# Nanobody substitutions against a bacterial sensory transduction regulator family protein

The target was a bacterial sensory transduction regulator family protein, or possibly one domain of it: MHFEQIRTHLTRAGFHLTVHDENVICIELSLEQGTRHQAIFLSELEDDDGRPFVRVSTAIAPTTGLDARRALAFNWESHVGYLAIGDLDGVPYLQLCENRPAETLDAAELQRLVMEIGGVGDRMERVLSADGDLL

The starting nanobody, numbered sequentially rather than by an antibody scheme, was: QVQLVESGGGLVQAGGSLRLSCAASGISVLANAMAWYRQDPGKQRALVARILFGNYTQYDDSVKGRFTISRDNAKNTVHLQMNSLKPEDTAVYYCNAKLYLSTPEYWGQGTQVTVSS

Co-folded model of the target and the binder:
């Protein structure tokens, strides 16, 4: 799927998209009957051969107090989603991410990934913000 | 078209309170780092408060404990609750939005806050 087709498919599927640049789409998920919101980012990437990829990601928390060993252990056990550190506006954040080759990604798998990253990400965010324990 | 519209400024006596509001359109306050800056005459704008992804906040040391930044995702609005105001808080206050993972940055037109002795 080309990145422009992704925008069209997500809009047709009823996701709320916000304006971002040509290589980034932001989705706002409404959770718990509208009482919680999660921003999901879809980024267009390329590998070393110019092959297009899509990264689905959401930010969890700033990395202060992060236990990196526990984050790596999570990645080993994870079915969908890996934890990484990425900057948001100069602040290093723990992010939940998943990558797919764009050429083989269909609309059903894309929607499933968005919902899974959003659900797991929201759950992690609640745990970390409520008690301050990372992982 | 992106627009940030500030409101809630005005004249208040020292020790008083004001609540600034920033209504956003064309962007989401959830998907942006949202901030309040102040500008004194002849100076560059200075960060007052910032709200990041997951509602993590940053404050200038001079306003910690007195000012609170928040956002209402349902109304697409950011607020600055300003308590225990001092004459030195007098400035034009600007709403700012910076897109996550992107370059564009947006500013409102500003709202005047004046704190009298």
């Amino acid at each position: 799927m080309h990145f422009e087709q992704i925008r069209t498919h997500l809009t047709r599927a009823g996701f709320h998209l916000t304006v971002h640049d040509e290589n980034v789409i932001c989705i706002e998920l409404s959770l718990e009957q509208g009482t919680r919101h999660q921003a999901i980012f879809l980024s267009e990437l390329e590998d070393d051969d110019g092959r297009p990829f899509v990264r689905v990601s959401t930010a969890i928390a700033p990395t202060t107090g992060l236990d990196a060993r526990r984050a790596l252990a999570f990645n080993w056990e994870s079915h969908v989603g890996y934890l990484a550190i990425g900057d948001l506006d100069g602040v290093p954040y723990l992010q939940l991410c998943e990558n797919r080759p764009a050429e083989t990604l269909d609309a059903a798998e894309l929607q499933r990934l968005v919902m899974e990253i959003g659900g797991v990400g929201d759950r992690m965010e609640r745990v970390l913000s409520a008690d301050g324990d990372l992982l | 078209q992106v627009q940030l519209v500030e409101s809630g400024g005005g004249l208040v006596q020292a020790g008083g309170s004001l609540r600034l509001s920033c209504a956003a359109s064309g962007i989401s306050v959830l998907a942006n780092a949202m901030a309040w800056y102040r500008q004194d005459p002849g100076k560059q704008r200075a960060l007052v408060a910032r709200i990041l992804f997951g509602n993590y906040t940053q404050y200038d040391d001079s306003v910690k404990g007195r000012f609170t930044i928040s956002r209402d995702n349902a109304k697409n609005t950011v607020h600055l609750q300003m308590n225990s105001l001092k004459p030195e808080d007098t400035a034009v206050y600007y709403c700012n939005a910076k897109l996550y993972l992107s370059t564009p940055e947006y500013w409102g037109q500003g709202t005047q806050v004046t704190v009298s002795s």

All structures and binding effects described here were computed, and none is an experimental finding.

## Side chains across the three binding loops

Round 1 combined S28N in CDR1 with Y100F in CDR3. Predicted affinity for the target fell relative to the starting nanobody, which served as the reference.

The binder's Ser28 had donated a hydrogen bond to the target's Glu28, and its Tyr100 had rested against target Phe41 and Leu88. Both substitutions look mild: asparagine is still polar, and phenylalanine is tyrosine without its hydroxyl. Even so, the variant could not be placed reliably on the target, so there were no new contacts to explain the loss. Neither substitution was kept.

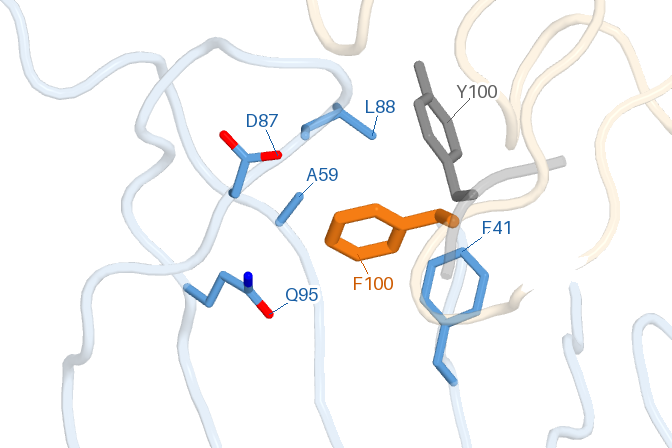
The Y100F site, with the old side chain in gray, the new one in orange and target residues, including Phe41, Asp87 and Leu88, in blue. The close-ups each come from a single predicted structure, whose polar contacts are dashed; the text counts only contacts that most of the models share.

Round 2 paired L52Y in CDR2 with L99T in CDR3. The computed strength of binding shrank, and the reference was unchanged.

Binder Leu52 had touched target Val91, while binder Leu99 had leaned on target His20. Tyrosine needs more room than leucine, and threonine has a shorter reach, so one site may have become crowded or the other loose. The modelled complex was too uncertain to distinguish these possibilities.

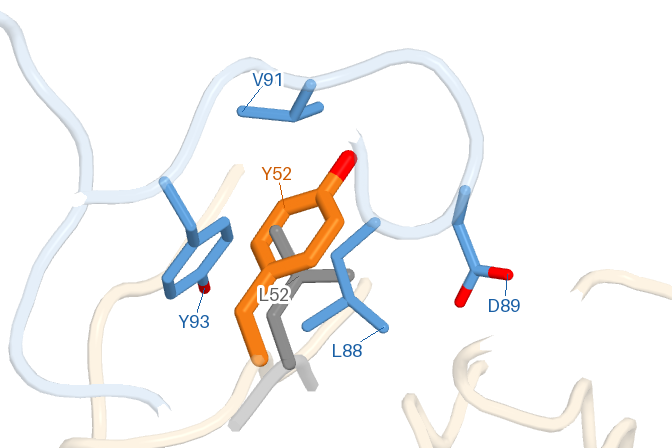
L52Y beside target Leu88, Asp89, Val91 and Tyr93.

Round 3 introduced G54Y in CDR2 and S102K in CDR3. The variant was predicted to bind less tightly than the reference and was set aside.

The binder's Gly54 had made no lasting contact, whereas its Ser102 had formed a hydrogen bond with target Asp21. Lysine near aspartate might seem attractive, but a long, flexible side chain need not put its charge where a short hydroxyl sat. The added bulk at position 54 could equally have been responsible, and no dependable arrangement emerged to settle the matter.

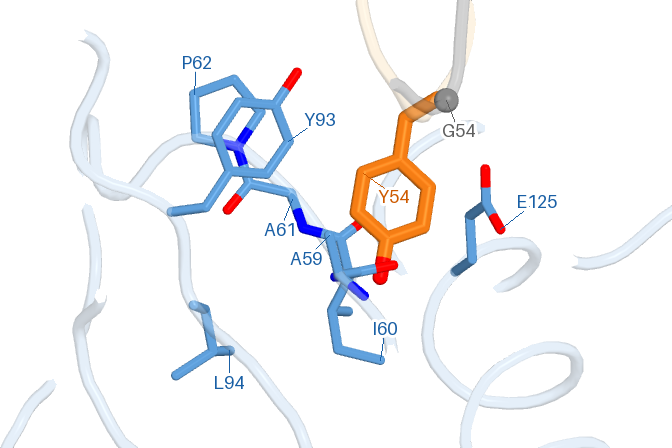
G54Y, with the variant laid onto the earlier design's pose, near target Ala59, Ile60, Tyr93 and Glu125.

Round 4 set Y56F in CDR2 and Y100L in CDR3 against the reference. In predicted binding, the advantage went to the reference, which stayed in place.

Binder Tyr56 had lain against target Ala61 and Pro62, and binder Tyr100 against target Phe41 and Leu88. Both replacements were hydrophobic, but both lacked a hydroxyl, and position 100 also lost its ring. The variant's position on the target was unresolved, leaving only the inference that hydrophobic character alone was insufficient at one or both sites.

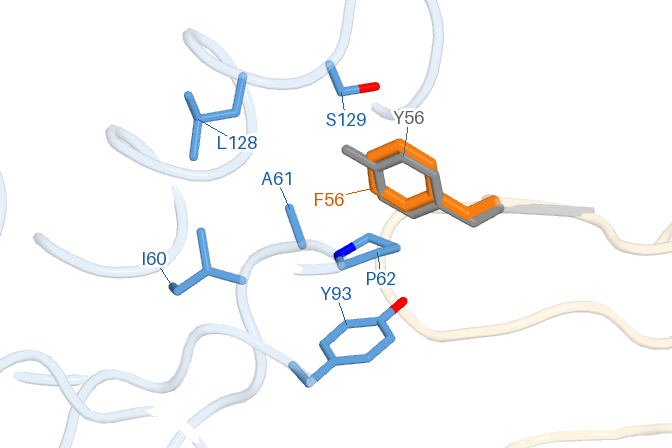
Y56F with nearby target residues, including Ile60, Ala61, Pro62 and Tyr93.

## CDR2 and the target strand around Ala59

Round 5 changed adjacent CDR2 residues with F53M and G54H. Predicted affinity rose sharply relative to the reference.

The binder's Phe53 had sat among target Ala39, Phe41, Ala59, Leu88 and Tyr93, with its backbone hydrogen-bonded to Tyr93. Met53 preserved that bond and the packing, apart from the contact with Ala39. Where glycine had offered no side chain, binder His54 formed a hydrogen bond to the backbone of target Ala59 and pressed against Ile60 and Glu125. Binder Tyr56 also gained a contact with target Val91.

Histidine offers both a flat surface and ring nitrogens that can bond to an exposed backbone, which plausibly suited this strand. Flexible methionine may have helped the loop settle, but the two effects were not separated. Both substitutions entered the new reference.

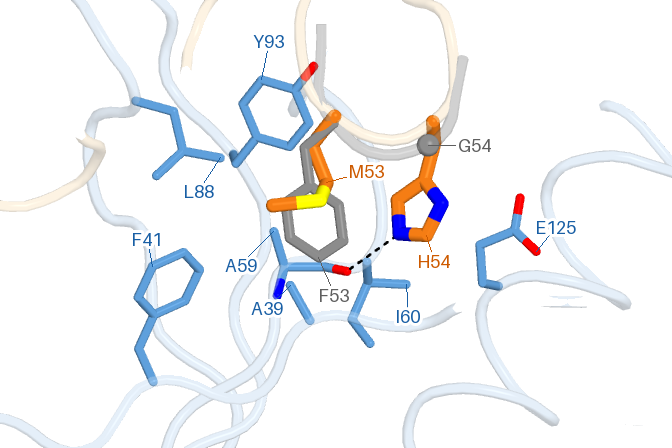
F53M and G54H among target Ala39, Phe41, Ala59, Ile60, Leu88, Tyr93 and Glu125.

## Around target Glu28 and Asp89

Round 6 combined S28Y with L52S. The modelled strength of binding shrank greatly, and the pair was discarded.

In the reference, binder Ser28 touched target Thr18 while bonding to Glu28, and binder Leu52 nestled against target Leu88, Val91 and Tyr93. The variant had no well-defined placement. Tyrosine probably could not reproduce serine's short hydrogen bond, and serine would be expected to cover little of the nonpolar patch that leucine had occupied.

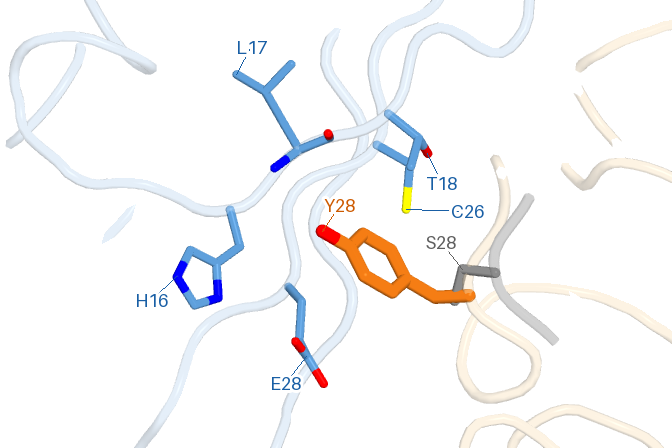
S28Y near target His16, Leu17, Thr18, Cys26 and Glu28.

Round 7 tested S28E with Y100V. The variant was predicted to bind far less tightly than the reference and was not carried forward.

The binder's new Glu28 found a hydrogen bond to target His16, but it gave up serine's contacts and brought a negative charge close to the target's own Glu28. Binder Val100 still reached target Phe41 and Leu88, and its backbone bonded to His20. Elsewhere, binder Leu101 gained target Val24, while binder Leu30 lost target His37 and binder Ala31 lost target Cys26 and Phe41.

A reasonable inference is that charge repulsion displaced CDR1, although valine may have contributed to the loss. New hydrogen bonds did not guarantee a better interface.

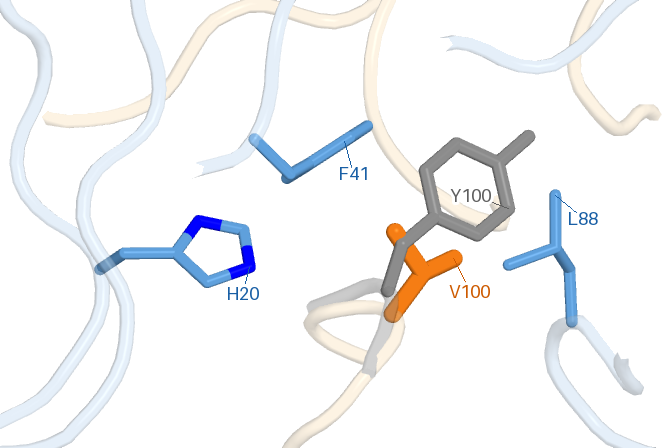
Y100V with target His20, Phe41 and Leu88.

Round 8 compared R50L in CDR2 and K98N in CDR3 with the reference. The reference held a large advantage in computed binding and was retained.

The binder's Arg50 and Lys98 had each formed a salt bridge with target Asp89, and Arg50 had also bonded to its backbone. Leucine and asparagine are neutral, so neither could supply the positive charge that complemented this acidic loop residue. That is a likely explanation, though the variant yielded no trustworthy structure and the individual costs remained unknown.

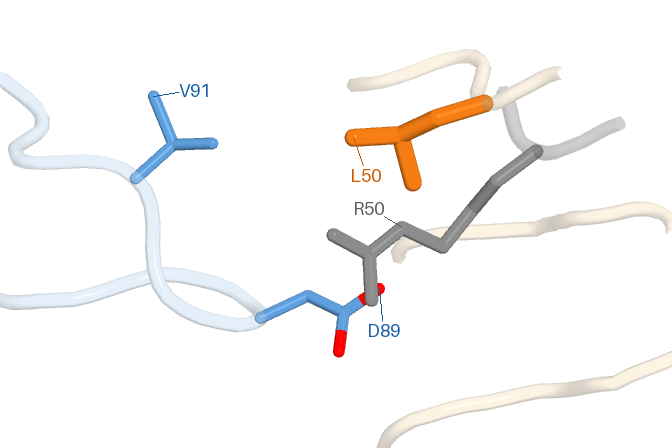
R50L beside target Asp89 and Val91.

## The surface around target Phe41 and Leu88

Round 9 introduced A31E in CDR1 and L101N in CDR3. Predicted affinity fell steeply, leaving the reference as it was.

Binder Ala31 had fitted against target Cys26 and Phe41, and binder Leu101 had covered target Phe41 and Leu88. Burying a carboxylate or an amide costs favorable interactions with water, which a nonpolar surface cannot repay. This may explain the result, but the new side chains could not be located with confidence.

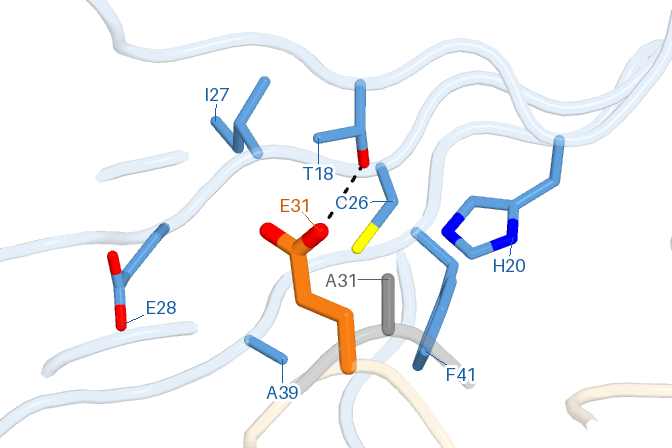
A31E with surrounding target residues, including His20, Cys26, Glu28 and Phe41.

Round 10 paired G26Y in CDR1 with Y100E. The expected strength of binding shrank markedly, and neither substitution was adopted.

Binder Gly26 had only grazed target Val19, although glycine can matter for loop shape even when it touches little. Glutamate at binder position 100 replaced a ring that had lain on target Phe41 and Leu88 with a charge poorly suited to them. With the binding geometry uncertain, either change could have been costly.

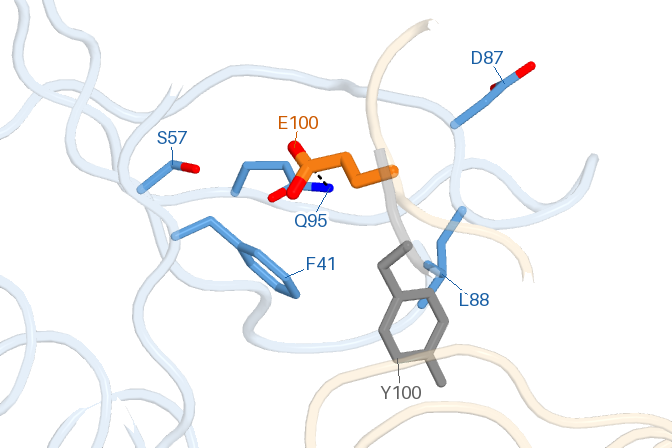
Y100E near target Phe41, Ser57, Asp87, Leu88 and Gln95.

Round 11 replaced two tyrosines through Y56L and Y100H. The modelled complex held together far less tightly than that of the reference, so both tyrosines stayed.

Binder Tyr56 had contacted target Pro62 and Val91, while binder Tyr100 had contacted target Phe41 and Leu88. Leucine lacks the flat aromatic face that often suits proline, and histidine is smaller and more polar than tyrosine. Poorer packing was therefore plausible, but no reliable model of the new contacts was obtained.

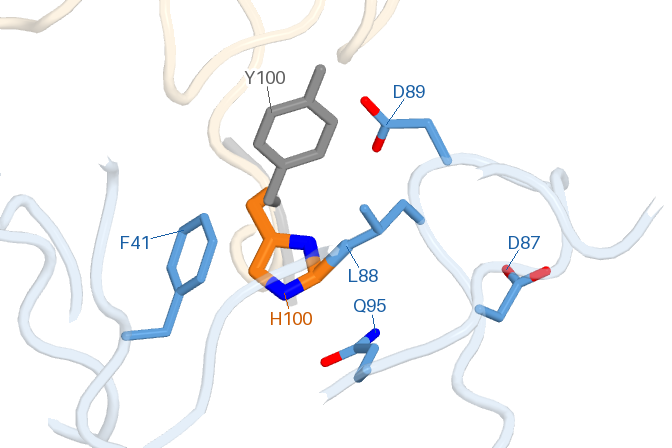
Y100H alongside target Phe41, Asp87, Leu88, Asp89 and Gln95.

Round 12 tried L52Y again, this time with K98R. Predicted binding strongly favored the reference, which was kept.

Binder Leu52 had fitted against target Leu88, Val91 and Tyr93, and binder Lys98 had paired with target Asp89. Arginine preserved the charge while changing its shape and reach. How the variant sat on the target was unclear. Tyrosine at position 52 had now appeared in two unfavorable pairs, suggesting limited space there without proving it.

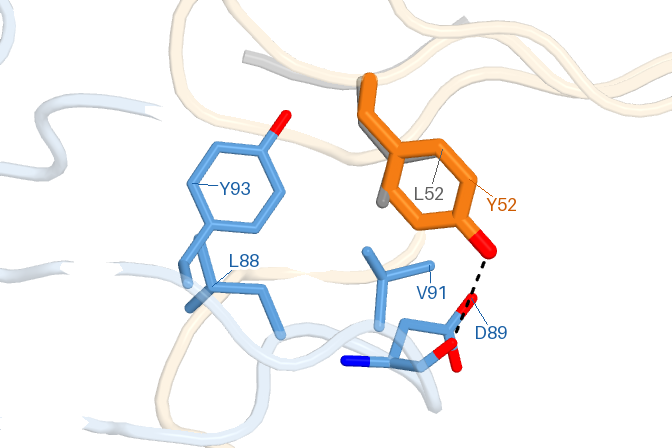
L52Y with target Leu88, Asp89, Val91 and Tyr93 drawn around it.

Round 13 combined H54F with Y100R. Computed affinity fell far below that of the reference, and the variant was dropped.

Phenylalanine has no ring nitrogen with which to repeat the bond from binder His54 to the backbone of target Ala59, even if it could still touch Ile60 and Glu125. Arginine introduced a charge where binder Tyr100 had met target Phe41 and Leu88. Both explanations rested on chemistry, since the variant's orientation was not established.

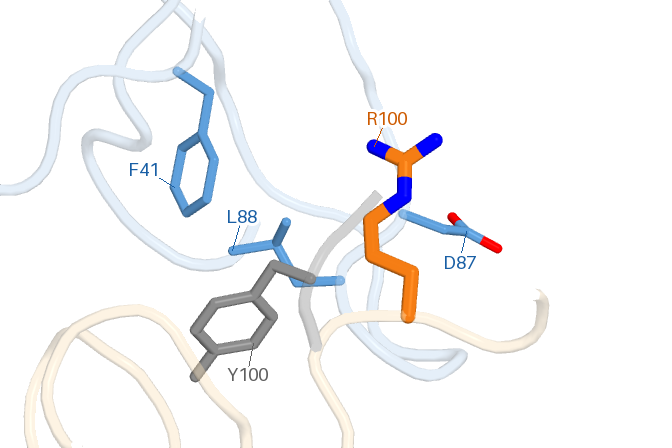
Y100R, with the variant superimposed on the earlier design's pose, beside target Phe41, Asp87 and Leu88.

## CDR3 and CDR1 around target His20

Round 14 made the CDR3 substitutions L99S and L101F. The predicted strength of binding grew.

Binder Leu99 had simply rested on target His20, whereas Ser99 formed a hydrogen bond with it. Binder Phe101 kept leucine's contacts with target Phe41 and Leu88 and extended to Val24. Between them, binder Tyr100 lost target Phe41 and gained Asp89.

The pair appeared to match each side chain to its surroundings, with a small hydroxyl facing a polar ring and a broad aromatic group covering a nonpolar patch. This variant became the reference.

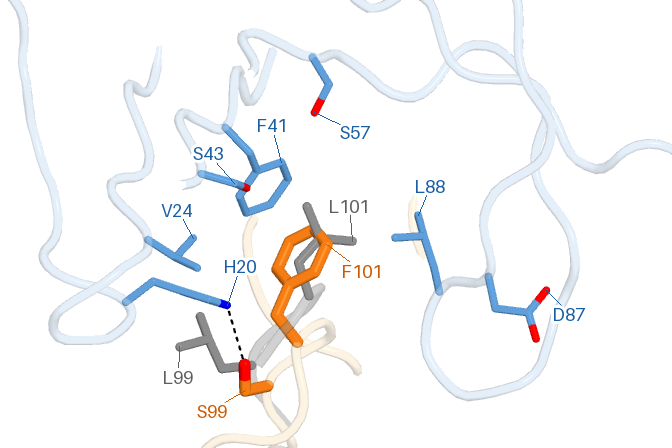
L101F and L99S with target residues including His20, Val24, Phe41 and Leu88.

Round 15 joined N32S in CDR1 to the reversal F101L. The variant was predicted to bind less tightly than the reference and was not retained.

Binder Asn32 had brushed target His20, while Ser32 made no persistent contact. Binder Leu101 reached target Val24 and Phe41 but not Leu88, and binder Tyr100 shifted back from target Asp89 to Phe41. This was consistent with phenylalanine covering the patch better, although the change at position 32 prevented a clean comparison.

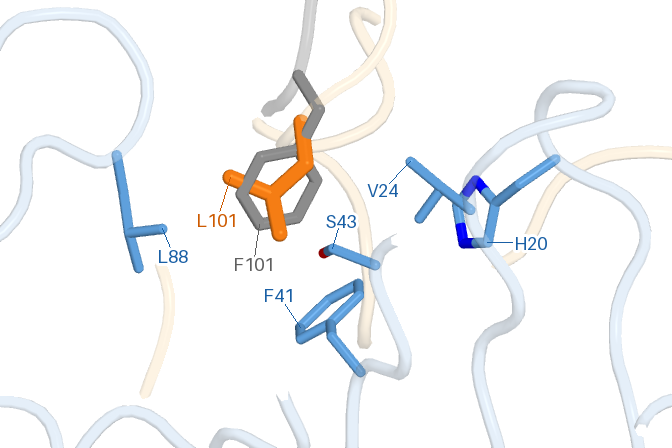
F101L near target His20, Val24, Phe41, Ser43 and Leu88.

Round 16 placed two isoleucines in CDR1 through L30I and N32I. In modelled binding, the advantage lay with the reference, which remained unchanged.

Binder Leu30 had spanned target Glu28, His37, Gln38 and Ala39, but Ile30 reached only Glu28 and His37. Binder Ile32 found no stable partner. Contacts also disappeared between binder Ala31 and target Cys26, and between the binder's framework Asn73 and target His37. Isoleucine branches next to the backbone, so either substitution may have altered the fit of the loop.

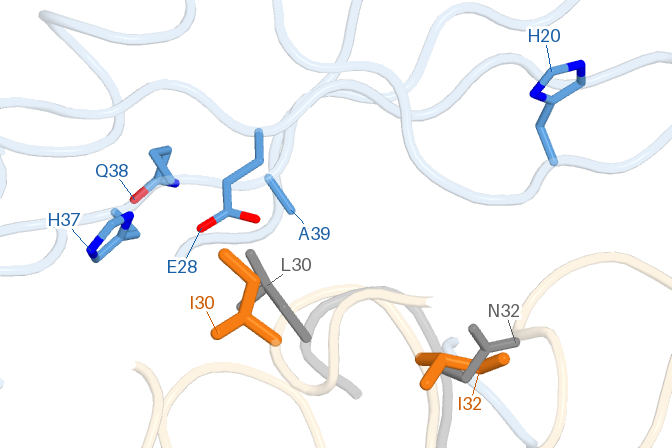
L30I and N32I with target His20, Glu28, His37, Gln38 and Ala39.

## CDR2 beside target Tyr93

Round 17 combined M53L in CDR2 with P104A in CDR3. Predicted affinity rose relative to the reference, and both substitutions were kept.

In that reference, binder Met53 touched target Ala39, Phe41, Ala59, Leu88 and Tyr93. Leu53 retained only Phe41 and Tyr93, including the backbone hydrogen bond to the latter. Meanwhile, binder His54 gained packing against target Ala59, and binder Phe101 against target His20. Neither proline nor alanine at binder position 104 engaged the target consistently. The contacts did not clearly explain the gain, though small adjustments of either loop were possible.

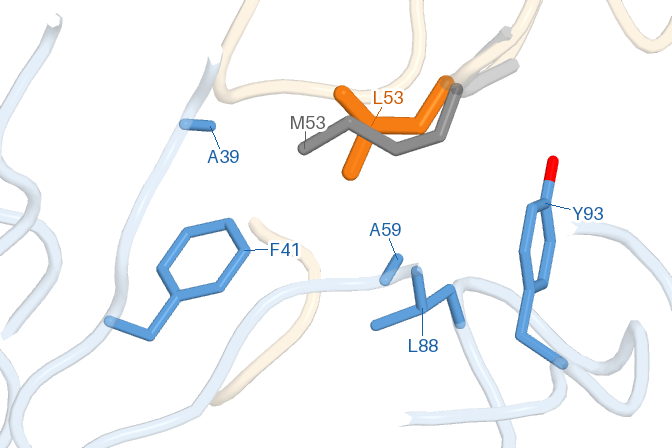
M53L among target Ala39, Phe41, Ala59, Leu88 and Tyr93.

## The interface as a whole

The best design came from round 17 and was predicted to bind far more strongly than the starting nanobody. It carried F53L, G54H, L99S, L101F and P104A.

Its sequence was: QVQLVESGGGLVQAGGSLRLSCAASGISVLANAMAWYRQDPGKQRALVARILLHNYTQYDDSVKGRFTISRDNAKNTVHLQMNSLKPEDTAVYYCNAKSYFSTAEYWGQGTQVTVSS

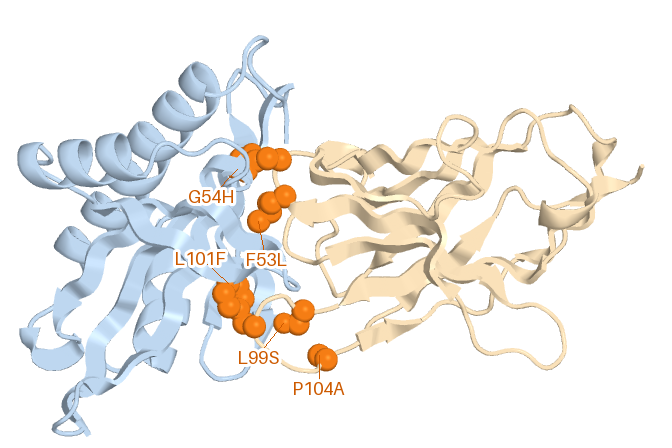
The whole final complex, with the target in pale blue, the binder in pale orange and side chains that differ from the start as orange spheres.

The predictions favored a binder that covered the target's Val24, Phe41, Leu88, Val91 and Tyr93 with hydrophobic side chains: leucines at 52 and 53, tyrosines at 56 and 100, and phenylalanine at 101. In CDR1, they favored Leu30 against the target strand from His37 to Ala39, and a small Ala31 against target Cys26 and Phe41.

Around this packing, they favored closely matched polar groups. Binder His54 bonded to the backbone of target Ala59 and Ile60, binder Ser28 to target Glu28, and binder Ser99 to target His20. Binder Arg50 supplied a positive charge for target Asp89. The binder's Lys98 was also retained, although its salt bridge was not among the final contacts.

Because substitutions came in pairs, the cautions for individual positions remained inferences. The predictions disfavored variants that brought an acid beside target Glu28, removed the positive charges near target Asp89, or put charged or strongly polar side chains on the hydrophobic patch. They also disfavored every pair that replaced the binder's Ser28, Leu52, Tyr56 or Tyr100, even when the replacement looked conservative.